The target is Tick transposon, a protein from hard ticks (Ixodidae); the sequence shown may be one domain of it: MDLLQPQPRRNLHENGVLHIDAIDRTTFYRDFRFHKGDLDDFIVGLLIPGEVMSAQRVRVSDREALCMTLRRLAYPNRLWDLETIFNRHSYVISSVVSKVMSHIEYYFGHLLADLTVHG

The binder is an 82-residue minibinder, and its starting design is: SEEEETSESSASSLKKKVKKLEKALKFLKKLEKILEKDSDDDDDDEKDQKLFKKFIKKLKTLVKKAEEVLKELRKKLKKEET

This is the structural model for those sequences.
Amino acid sequence: MDLLQPQPRRNLHENGVLHIDAIDRTTFYRDFRFHKGDLDDFIVGLLIPGEVMSAQRVRVSDREALCMTLRRLAYPNRLWDLETIFNRHSYVISSVVSKVMSHIEYYFGHLLADLTVHG
Amino acid sequence: SEEEETSESSASSLKKKVKKLEKALKFLKKLEKILEKDSDDDDDDEKDQKLFKKFIKKLKTLVKKAEEVLKELRKKLKKEET
């Protein structure tokens, strides 16, 4: 088989949505550049809502939304590369990433304010 | 100024705050480290690039503040345990 980087495997999607639980830990790290176990820890630790709704009213699970965001932040890649990985339109991905980033900023800002009393 | 008047379960409350902040800081630092290696310039993504850069800057500020808060909480916790 060739040595070129293969396209993402289609069996990673179920009903058109990325099936994160089916991705083994090694493949997950290769594709997303963070450990699969950290994803679950981030969801719990950041109080990510059970789903994120894009501006286009597309519902995206917390795990998928965080994967979109961390991949976008971690990789020097273009948004259409993410369309292939997630099987979502770029405007949905962009909206979700923006909302997750805003949530993370809000959560940590609120956390630090609660842990320090600044009048 | 710091005016948490209640001291009931104060050491237990501080311990929980320290642990929560340590966990959060670990993940924030992991994100910061990933971000210092990457740059991307794509005209199709210009709005996202602006939000991305603003977010990274805010993350770096949050890491700094979190480290300072953690230091203060650990100091308070040692004081309560003595």
């Amino acid at each position: 088989m060739d040595l070129l980087q293969p396209q993402p495997r289609r069996n990673l999607h179920e009903n058109g949505v990325l099936h994160i639980d089916a991705i083994d830990r090694t493949t997950f790290y290769r594709d997303f550049r963070f450990h699969k176990g950290d994803l679950d820890d981030f969801i719990v630790g950041l109080l990510i809502p059970g789903e994120v709704m894009s501006a286009q009213r597309v519902r995206v699970s917390d795990r998928e939304a965080l994967c979109m965001t961390l991949r976008r932040l971690a990789y020097p890649n273009r948004l259409w590369d993410l369309e292939t990985i997630f099987n979502r339109h770029s405007y949905v991905i962009s909206s979700v990433v923006s909302k997750v980033m805003s949530h993370i900023e809000y959560y940590f800002g609120h956390l630090l304010a609660d842990l320090t009393v600044h009048g | 100024s710091e005016e948490e008047e209640t001291s009931e379960s104060s050491a237990s409350s501080l311990k929980k705050k320290v642990k929560k902040l340590e966990k959060a800081l670990k993940f924030l630092k992991k994100l910061e480290k990933i971000l210092e290696k990457d740059s991307d310039d794509d005209d199709d993504d210009e709005k996202d690039q602006k939000l991305f850069k603003k977010f990274i800057k805010k993350l770096k500020t949050l890491v700094k503040k979190a480290e300072e808060v953690l230091k203060e909480l650990r100091k308070k916790l040692k004081k309560e345990e003595t």

Every structure and every outcome on this page comes from computation; nothing here has been measured in a laboratory.

The starting design is modelled as two helices joined by an acidic loop. Helix 1 lays L21, A24, F27, L28, L31, I34 and L35 along a greasy strip of the target that includes F42, L70, L73, A74, F108 and L115. Helix 2 adds F52 and F55 near L73, M101 and I104, then L62, A66, V69 and L73 towards F108, L112, T116 and L115. Charge helps at the edges: binder K30 pairs with target D38, and binder K58 with target E105. Both chains are numbered from their own first residue.

## Trial 1: E2H

The replacement E2H, near the start of helix 1, is predicted to be harmless, neither helping nor hurting, so the starting design remains the best design so far. Neither E2 nor H2 has a steady contact with the target. Exchanging an acid for an imidazole ring probably matters little this far from the interface.

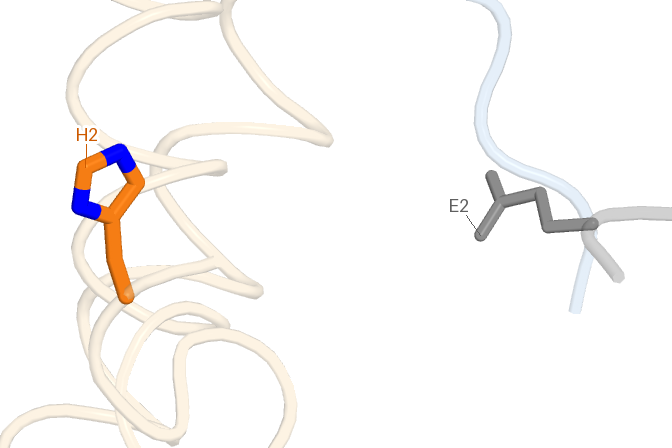
E2H, with the old side chain in gray and the new one in orange; any target residues in these close-ups are blue, but none is near enough to be drawn here. In every panel, a dashed line is a polar contact in that particular model; only those that persist from model to model count as bonds in the text.

## Trial 2: K17Q

On helix 1, K17Q ranks level with the best design so far, which stays in place. K17 rests against target L115, and Q17 does the same. The positive charge is gone but the contact survives, which suggests that the charge adds little here.

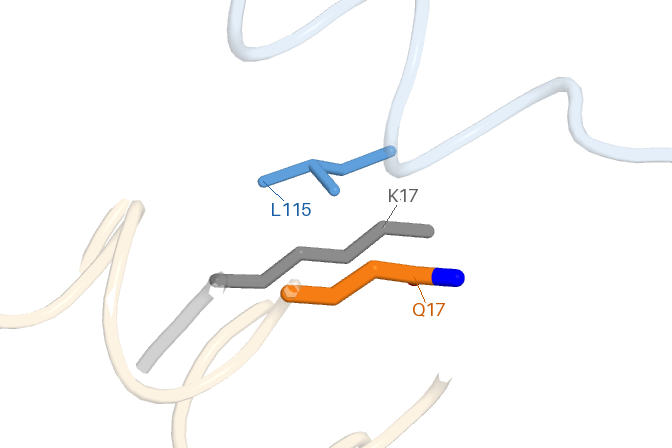
K17Q beside target L115.

## Trial 3: S12A + D38G

This pair, both on helix 1, leaves the predicted ranking about where it was, and the starting design is kept. Position 12 has no steady contact before or after. D38 only grazes target L73 and P76, while G38 has no side chain and instead forms a backbone-to-backbone hydrogen bond with target A74. Elsewhere, I34 loses A74 and L73 of the binder loses L115, so the new bond may simply be offset.

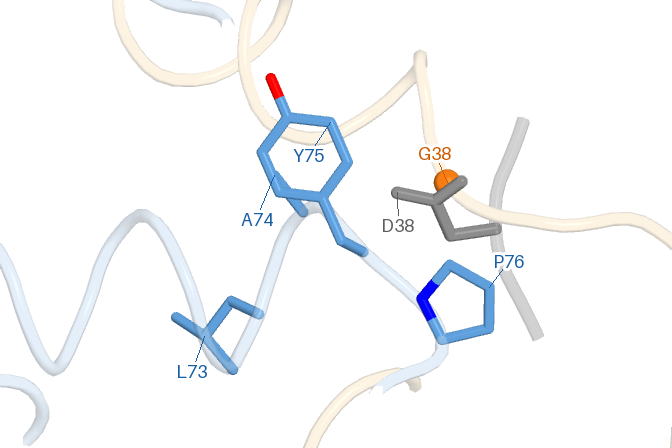
D38G near target L73, A74, Y75 and P76.

## Trial 4: S1I + D45N

With S1I at the front end and D45N in the loop, the design is predicted to bind about as well as before; neither replacement is carried forward. S1 has a marginal contact with target H118 that I1 lacks, and position 45 has no steady contact in either form. Removing a negative charge from the loop therefore has no visible partner to affect.

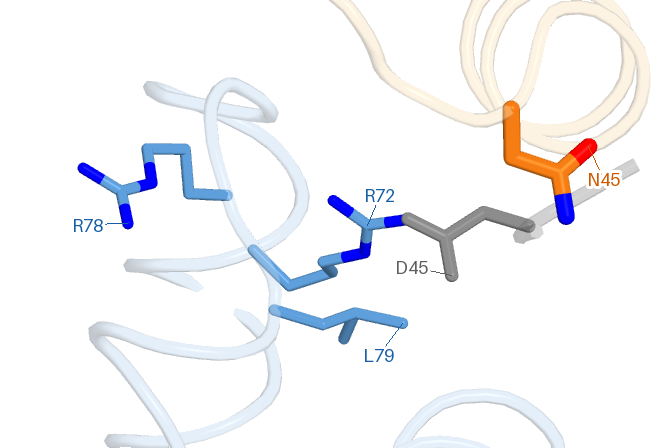
D45N in the loop, with target R72, R78 and L79 nearby.

## Trial 5: F55R

F55R, on helix 2, is modelled as neutral, and the best design so far is unchanged. F55 sits against target L73, M101 and I104. R55 keeps M101, adds S102 and forms a salt bridge with E105, while K58 gives up its own bridge to that same acid. The binder also shifts its placement. One plausible reading is an exchange: greasy contact is lost, and one basic partner for E105 replaces another.

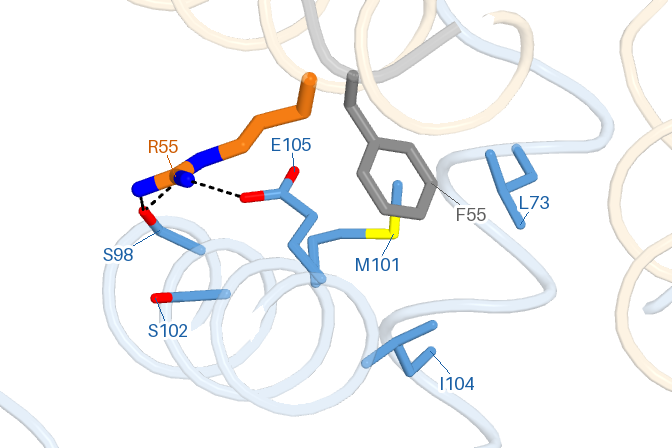
F55R near target L73, S98, M101, S102, I104 and E105.

## Trial 6: D40N + F55M + K65Q

This trio is a poorer predicted binder, so it is dropped. M55 touches S98 and M101 but loses the L73 and I104 contacts of F55. In the loop, N40 loses a faint touch on target P76; on helix 2, Q65 keeps only the slight contact with L112 that K65 has. Swapping an aromatic ring for a flexible chain may contribute, but R55 also gives up L73 and I104 without a predicted penalty. The three replacements cannot be separated here.

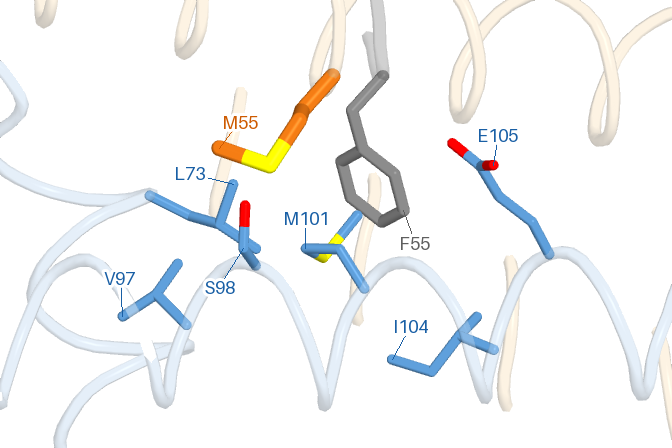
F55M near target L73, V97, S98, M101, I104 and E105.

## Trial 7: F55Y + A66P

Together, these two helix 2 replacements are predicted to be harmful, and the starting design is still the one to beat. Y55 keeps target L73 and M101, trading I104 for V97. P66 still meets L112, as A66 does. The placement shifts, and binder L73 loses L115. Proline fits poorly within a helix, so P66 is a possible cause, though this trial does not isolate it from Y55.

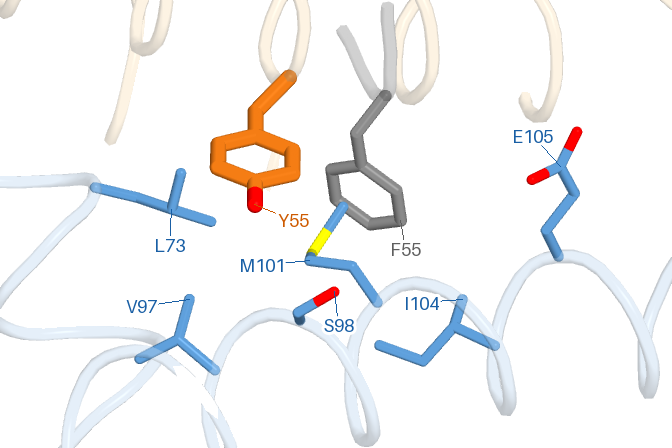
F55Y near target L73, V97, S98, M101, I104 and E105.

## Trial 8: E4R + L21F + K58R

The three replacements leave the predicted rank essentially unchanged, and none is kept. R4, like E4, has no steady contact. On helix 1, L21 meets only L115, whereas the larger F21 reaches F108, L111, L112 and L115. On helix 2, R58 retains both the contact and the salt bridge with E105, as expected from its matching charge. The wider reach of F21 may be offset by contacts lost elsewhere, including K20 with L111 and A66 with L112.

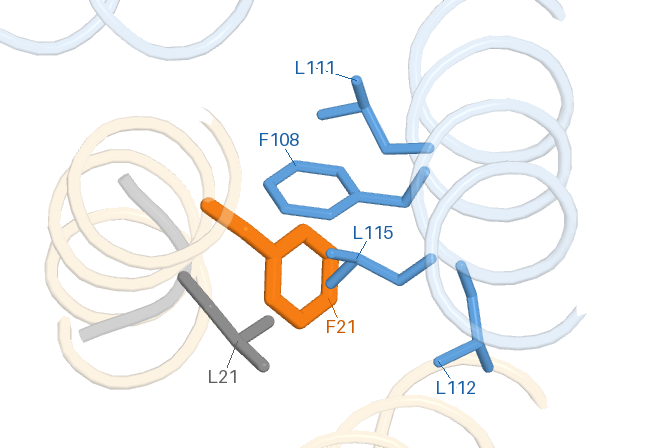
L21F among target F108, L111, L112 and L115.

## Trial 9: A24P + D43N

This pair is a better predicted binder and becomes the best design so far. A24, on helix 1, touches target F108; P24 touches F108 and L111. In the loop, D43 has no steady contact, while N43 lightly brushes P76 and N77. F52 also gains P76, although K20, I34 and binder L73 each lose a contact. The bulkier proline covers a little more greasy surface, which may help, but the credit belongs to the pair.

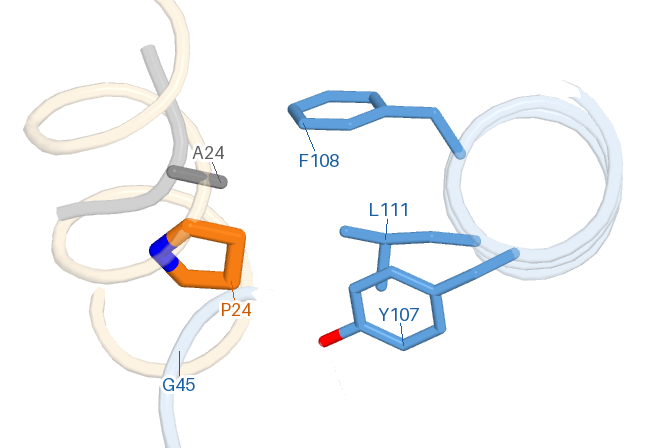
A24P near target G45, Y107, F108 and L111.

## Trial 10: P24Y + K65V

Made on the new best, P24Y and K65V together are predicted to destabilize the complex severely, and P24 and K65 stay. The contacts do not explain the size of the fall: Y24 keeps F108 and L111 and adds G45, while V65 gains a firm contact with L112. The tyrosine may be too bulky for this place between the chains, but either replacement could be responsible.

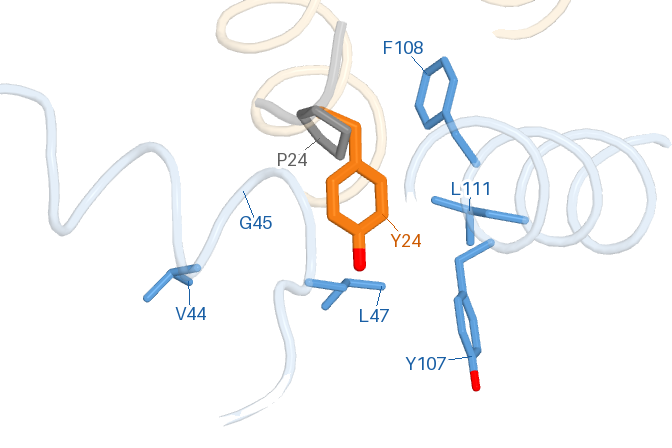
P24Y near target V44, G45, L47, Y107, F108 and L111.

## Trial 11: A11I + K20R + F52A

This trio ranks higher and is carried forward as the best design so far. On helix 1, position 11 has no steady target contact in either form. K20 rests against L115, while R20 forms a salt bridge with target D114, a natural pairing of opposite charges. On helix 2, F52 touches R72, L73, P76 and M101; the much smaller A52 keeps only L73. The new bridge may help, and the large ring at 52 appears dispensable, but the trial does not divide the gain among the three.

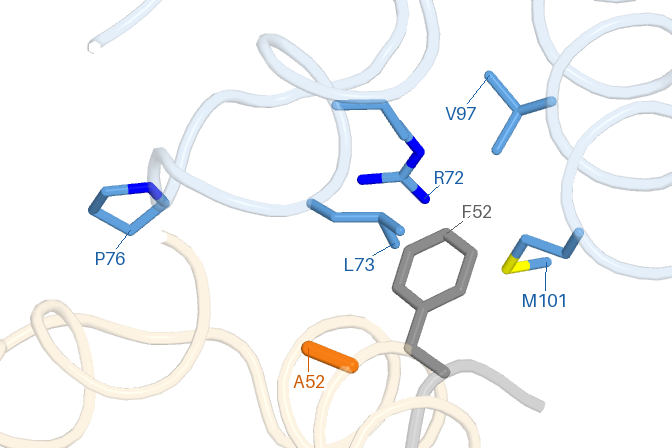
F52A near target R72, L73, P76, V97 and M101.

## Trial 12: F27E

On its own, F27E is predicted to be helpful, and it joins the best design so far. F27, on helix 1, lies against D41, F42, G45 and L46. E27 touches the same four residues, yet its negative charge sits close to that of D41, which should not be favorable by itself. Meanwhile K30 gains salt bridges with D38 and D41, which may outweigh the repulsion. The single replacement earns the credit, even if its own contacts do not show why.

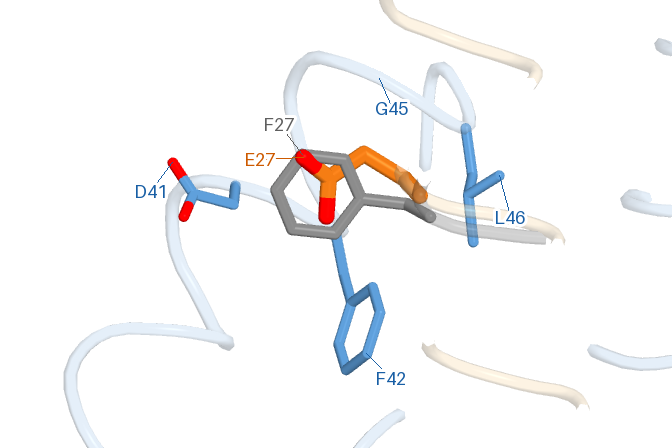
F27E near target D41, F42, G45 and L46.

## Trial 13: L35V

L35V, on helix 1, makes no real difference to the predicted ranking, so L35 remains. L35 meets target L70, L73 and A74; the shorter V35 keeps the two leucines and loses A74. Nearby, K23 loses its salt bridge with D41, while the backbone of D48 gains a hydrogen bond to R72. A smaller greasy side chain seems sufficient here.

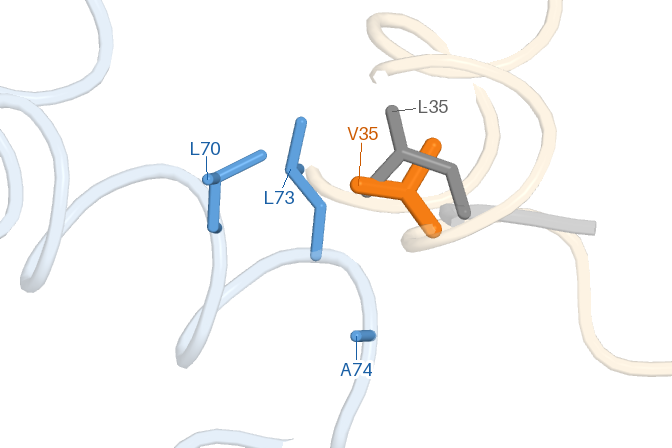
L35V near target L70, L73 and A74.

## Trial 14: S13R + I34L

Both on helix 1, S13R and I34L are together predicted to be harmless, and the best design so far stands. Neither S13 nor R13 has a steady contact. I34 touches target F34 and F42, whereas L34 keeps F34 alone. The two side chains are equally greasy and similar in size, which fits the flat result.

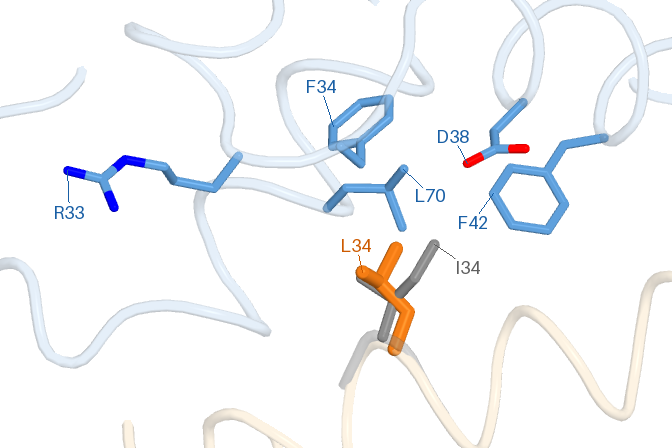
I34L near target R33, F34, D38, F42 and L70.

## Trial 15: D38G

Tested alone this time, D38G again holds level in the predicted ranking, and D38 is retained. At the end of helix 1, D38 grazes A74 and Y75, and G38 grazes only A74. With so little contact to lose, the acid's side chain appears to matter little.

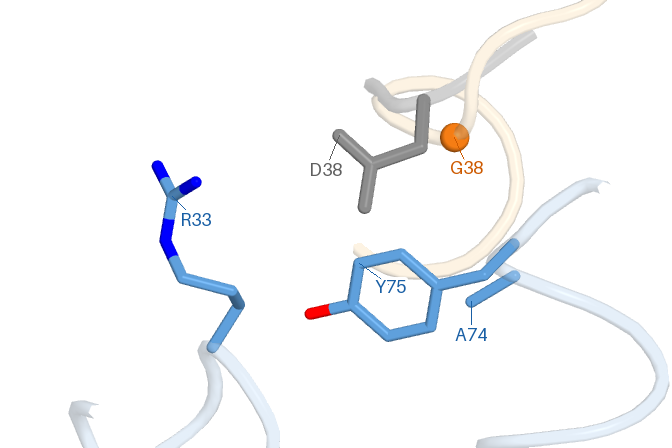
D38G near target R33, A74 and Y75.

## Trial 16: R20I + L62M

The pair R20I and L62M is modelled as neither better nor worse, so R20 and L62 stay. I20 cannot keep the salt bridge with D114 and only skims L111. On helix 2, M62 holds F108, as L62 does, and adds E105. That extra contact may compensate for the lost bridge, but the pair cannot settle it.

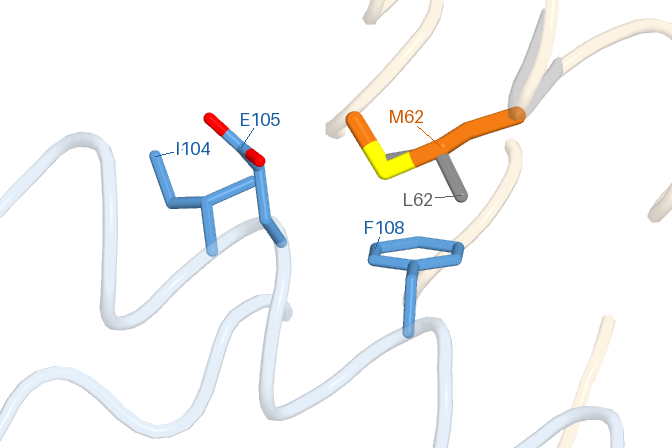
L62M near target I104, E105 and F108.

## Trial 17: N43D + F55Y

N43D, which restores the starting loop residue, and F55Y together leave predicted binding much the same; the best design so far is kept. D43 brushes P76 just as N43 does. Y55 keeps L73 and M101 but loses I104. Tyrosine retains the aromatic ring, which may be why the change is tolerated.

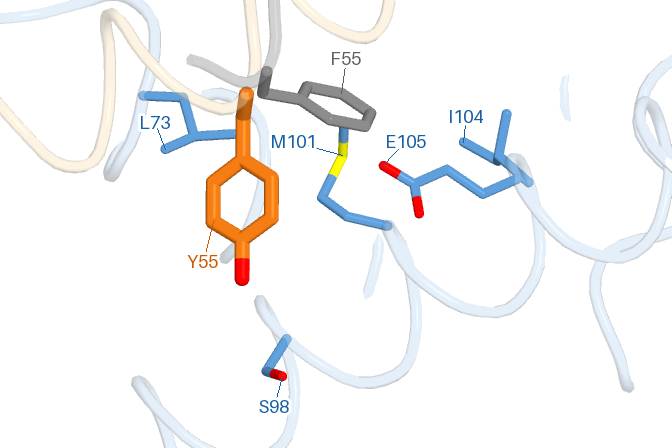
F55Y near target L73, S98, M101, I104 and E105.

## Trial 18: I34V + L62M

I34V and L62M also rank level with the best design so far, and neither is adopted. V34 keeps F34 and loses F42, as L34 does in its own trial. M62 again touches both E105 and F108. Both positions remain greasy, a likely reason for the small effect.

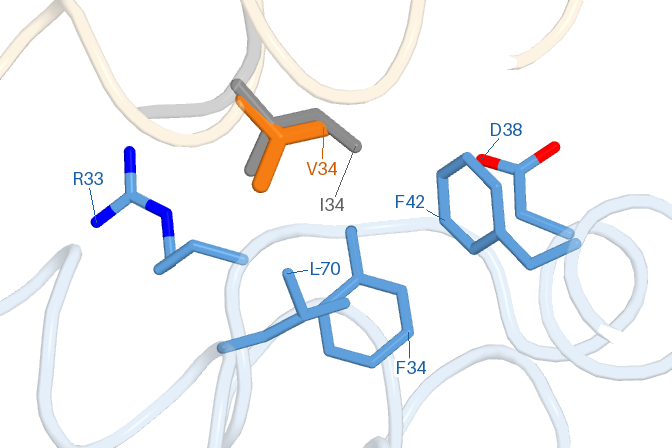
I34V near target R33, F34, D38, F42 and L70.

## The final design

The overall best is the design from trial 12, predicted to be a far better binder than the start. It carries A11I, K20R, A24P, F27E, D43N and F52A: SEEEETSESSISSLKKKVKRLEKPLKELKKLEKILEKDSDDDNDDEKDQKLAKKFIKKLKTLVKKAEEVLKELRKKLKKEET

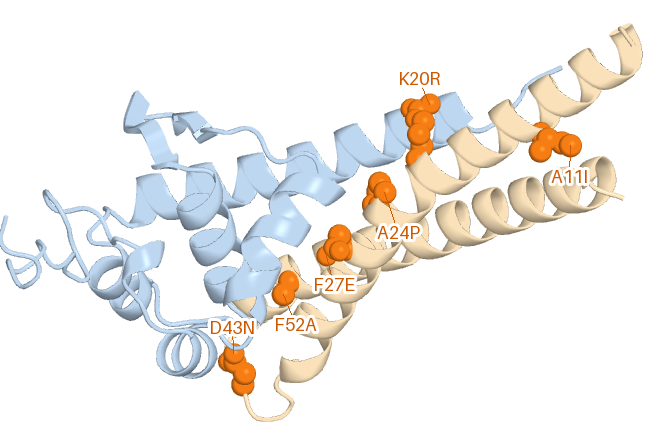
The whole final complex, with the target in pale blue, the binder in pale orange, and the side chains that differ from the start as orange spheres.

## What this target wants from a binder

The predictions favor a two-helix binder with a greasy core and charges matched at its rim. On helix 1, L21, L28, L31, I34 and L35 cover target residues from F34 and F42 through L70 and L73 to F108 and L112. Positions 34 and 35 accept other aliphatic side chains, so greasiness seems to matter more than exact shape. On helix 2, L51, F55, L62, A66 and V69 continue the surface. Methionine is tolerated at 62, and no replacement tried at 55 improves on phenylalanine.

Around the rim, basic side chains suit the target's acids: K23 and K30 near D38 and D41, R20 near D114, and K58 or arginine near E105. The R20 bridge is not shown to be essential, since I20 paired with M62 ranks level. Glutamate at 27 is the one gain isolated to a single replacement, despite its closeness to D41. Small residues serve at 24 and 52, though P24 and A52 each arrived with partners.

The main caution is Y24 with V65, the worst combination predicted. P66 with Y55 also deserves suspicion, more so because Y55 is harmless in another pairing, as does the trio N40, M55 and Q65. In each case the blame remains shared. More contacts do not guarantee a better prediction, and positions without steady contact, such as 2, offer little to gain.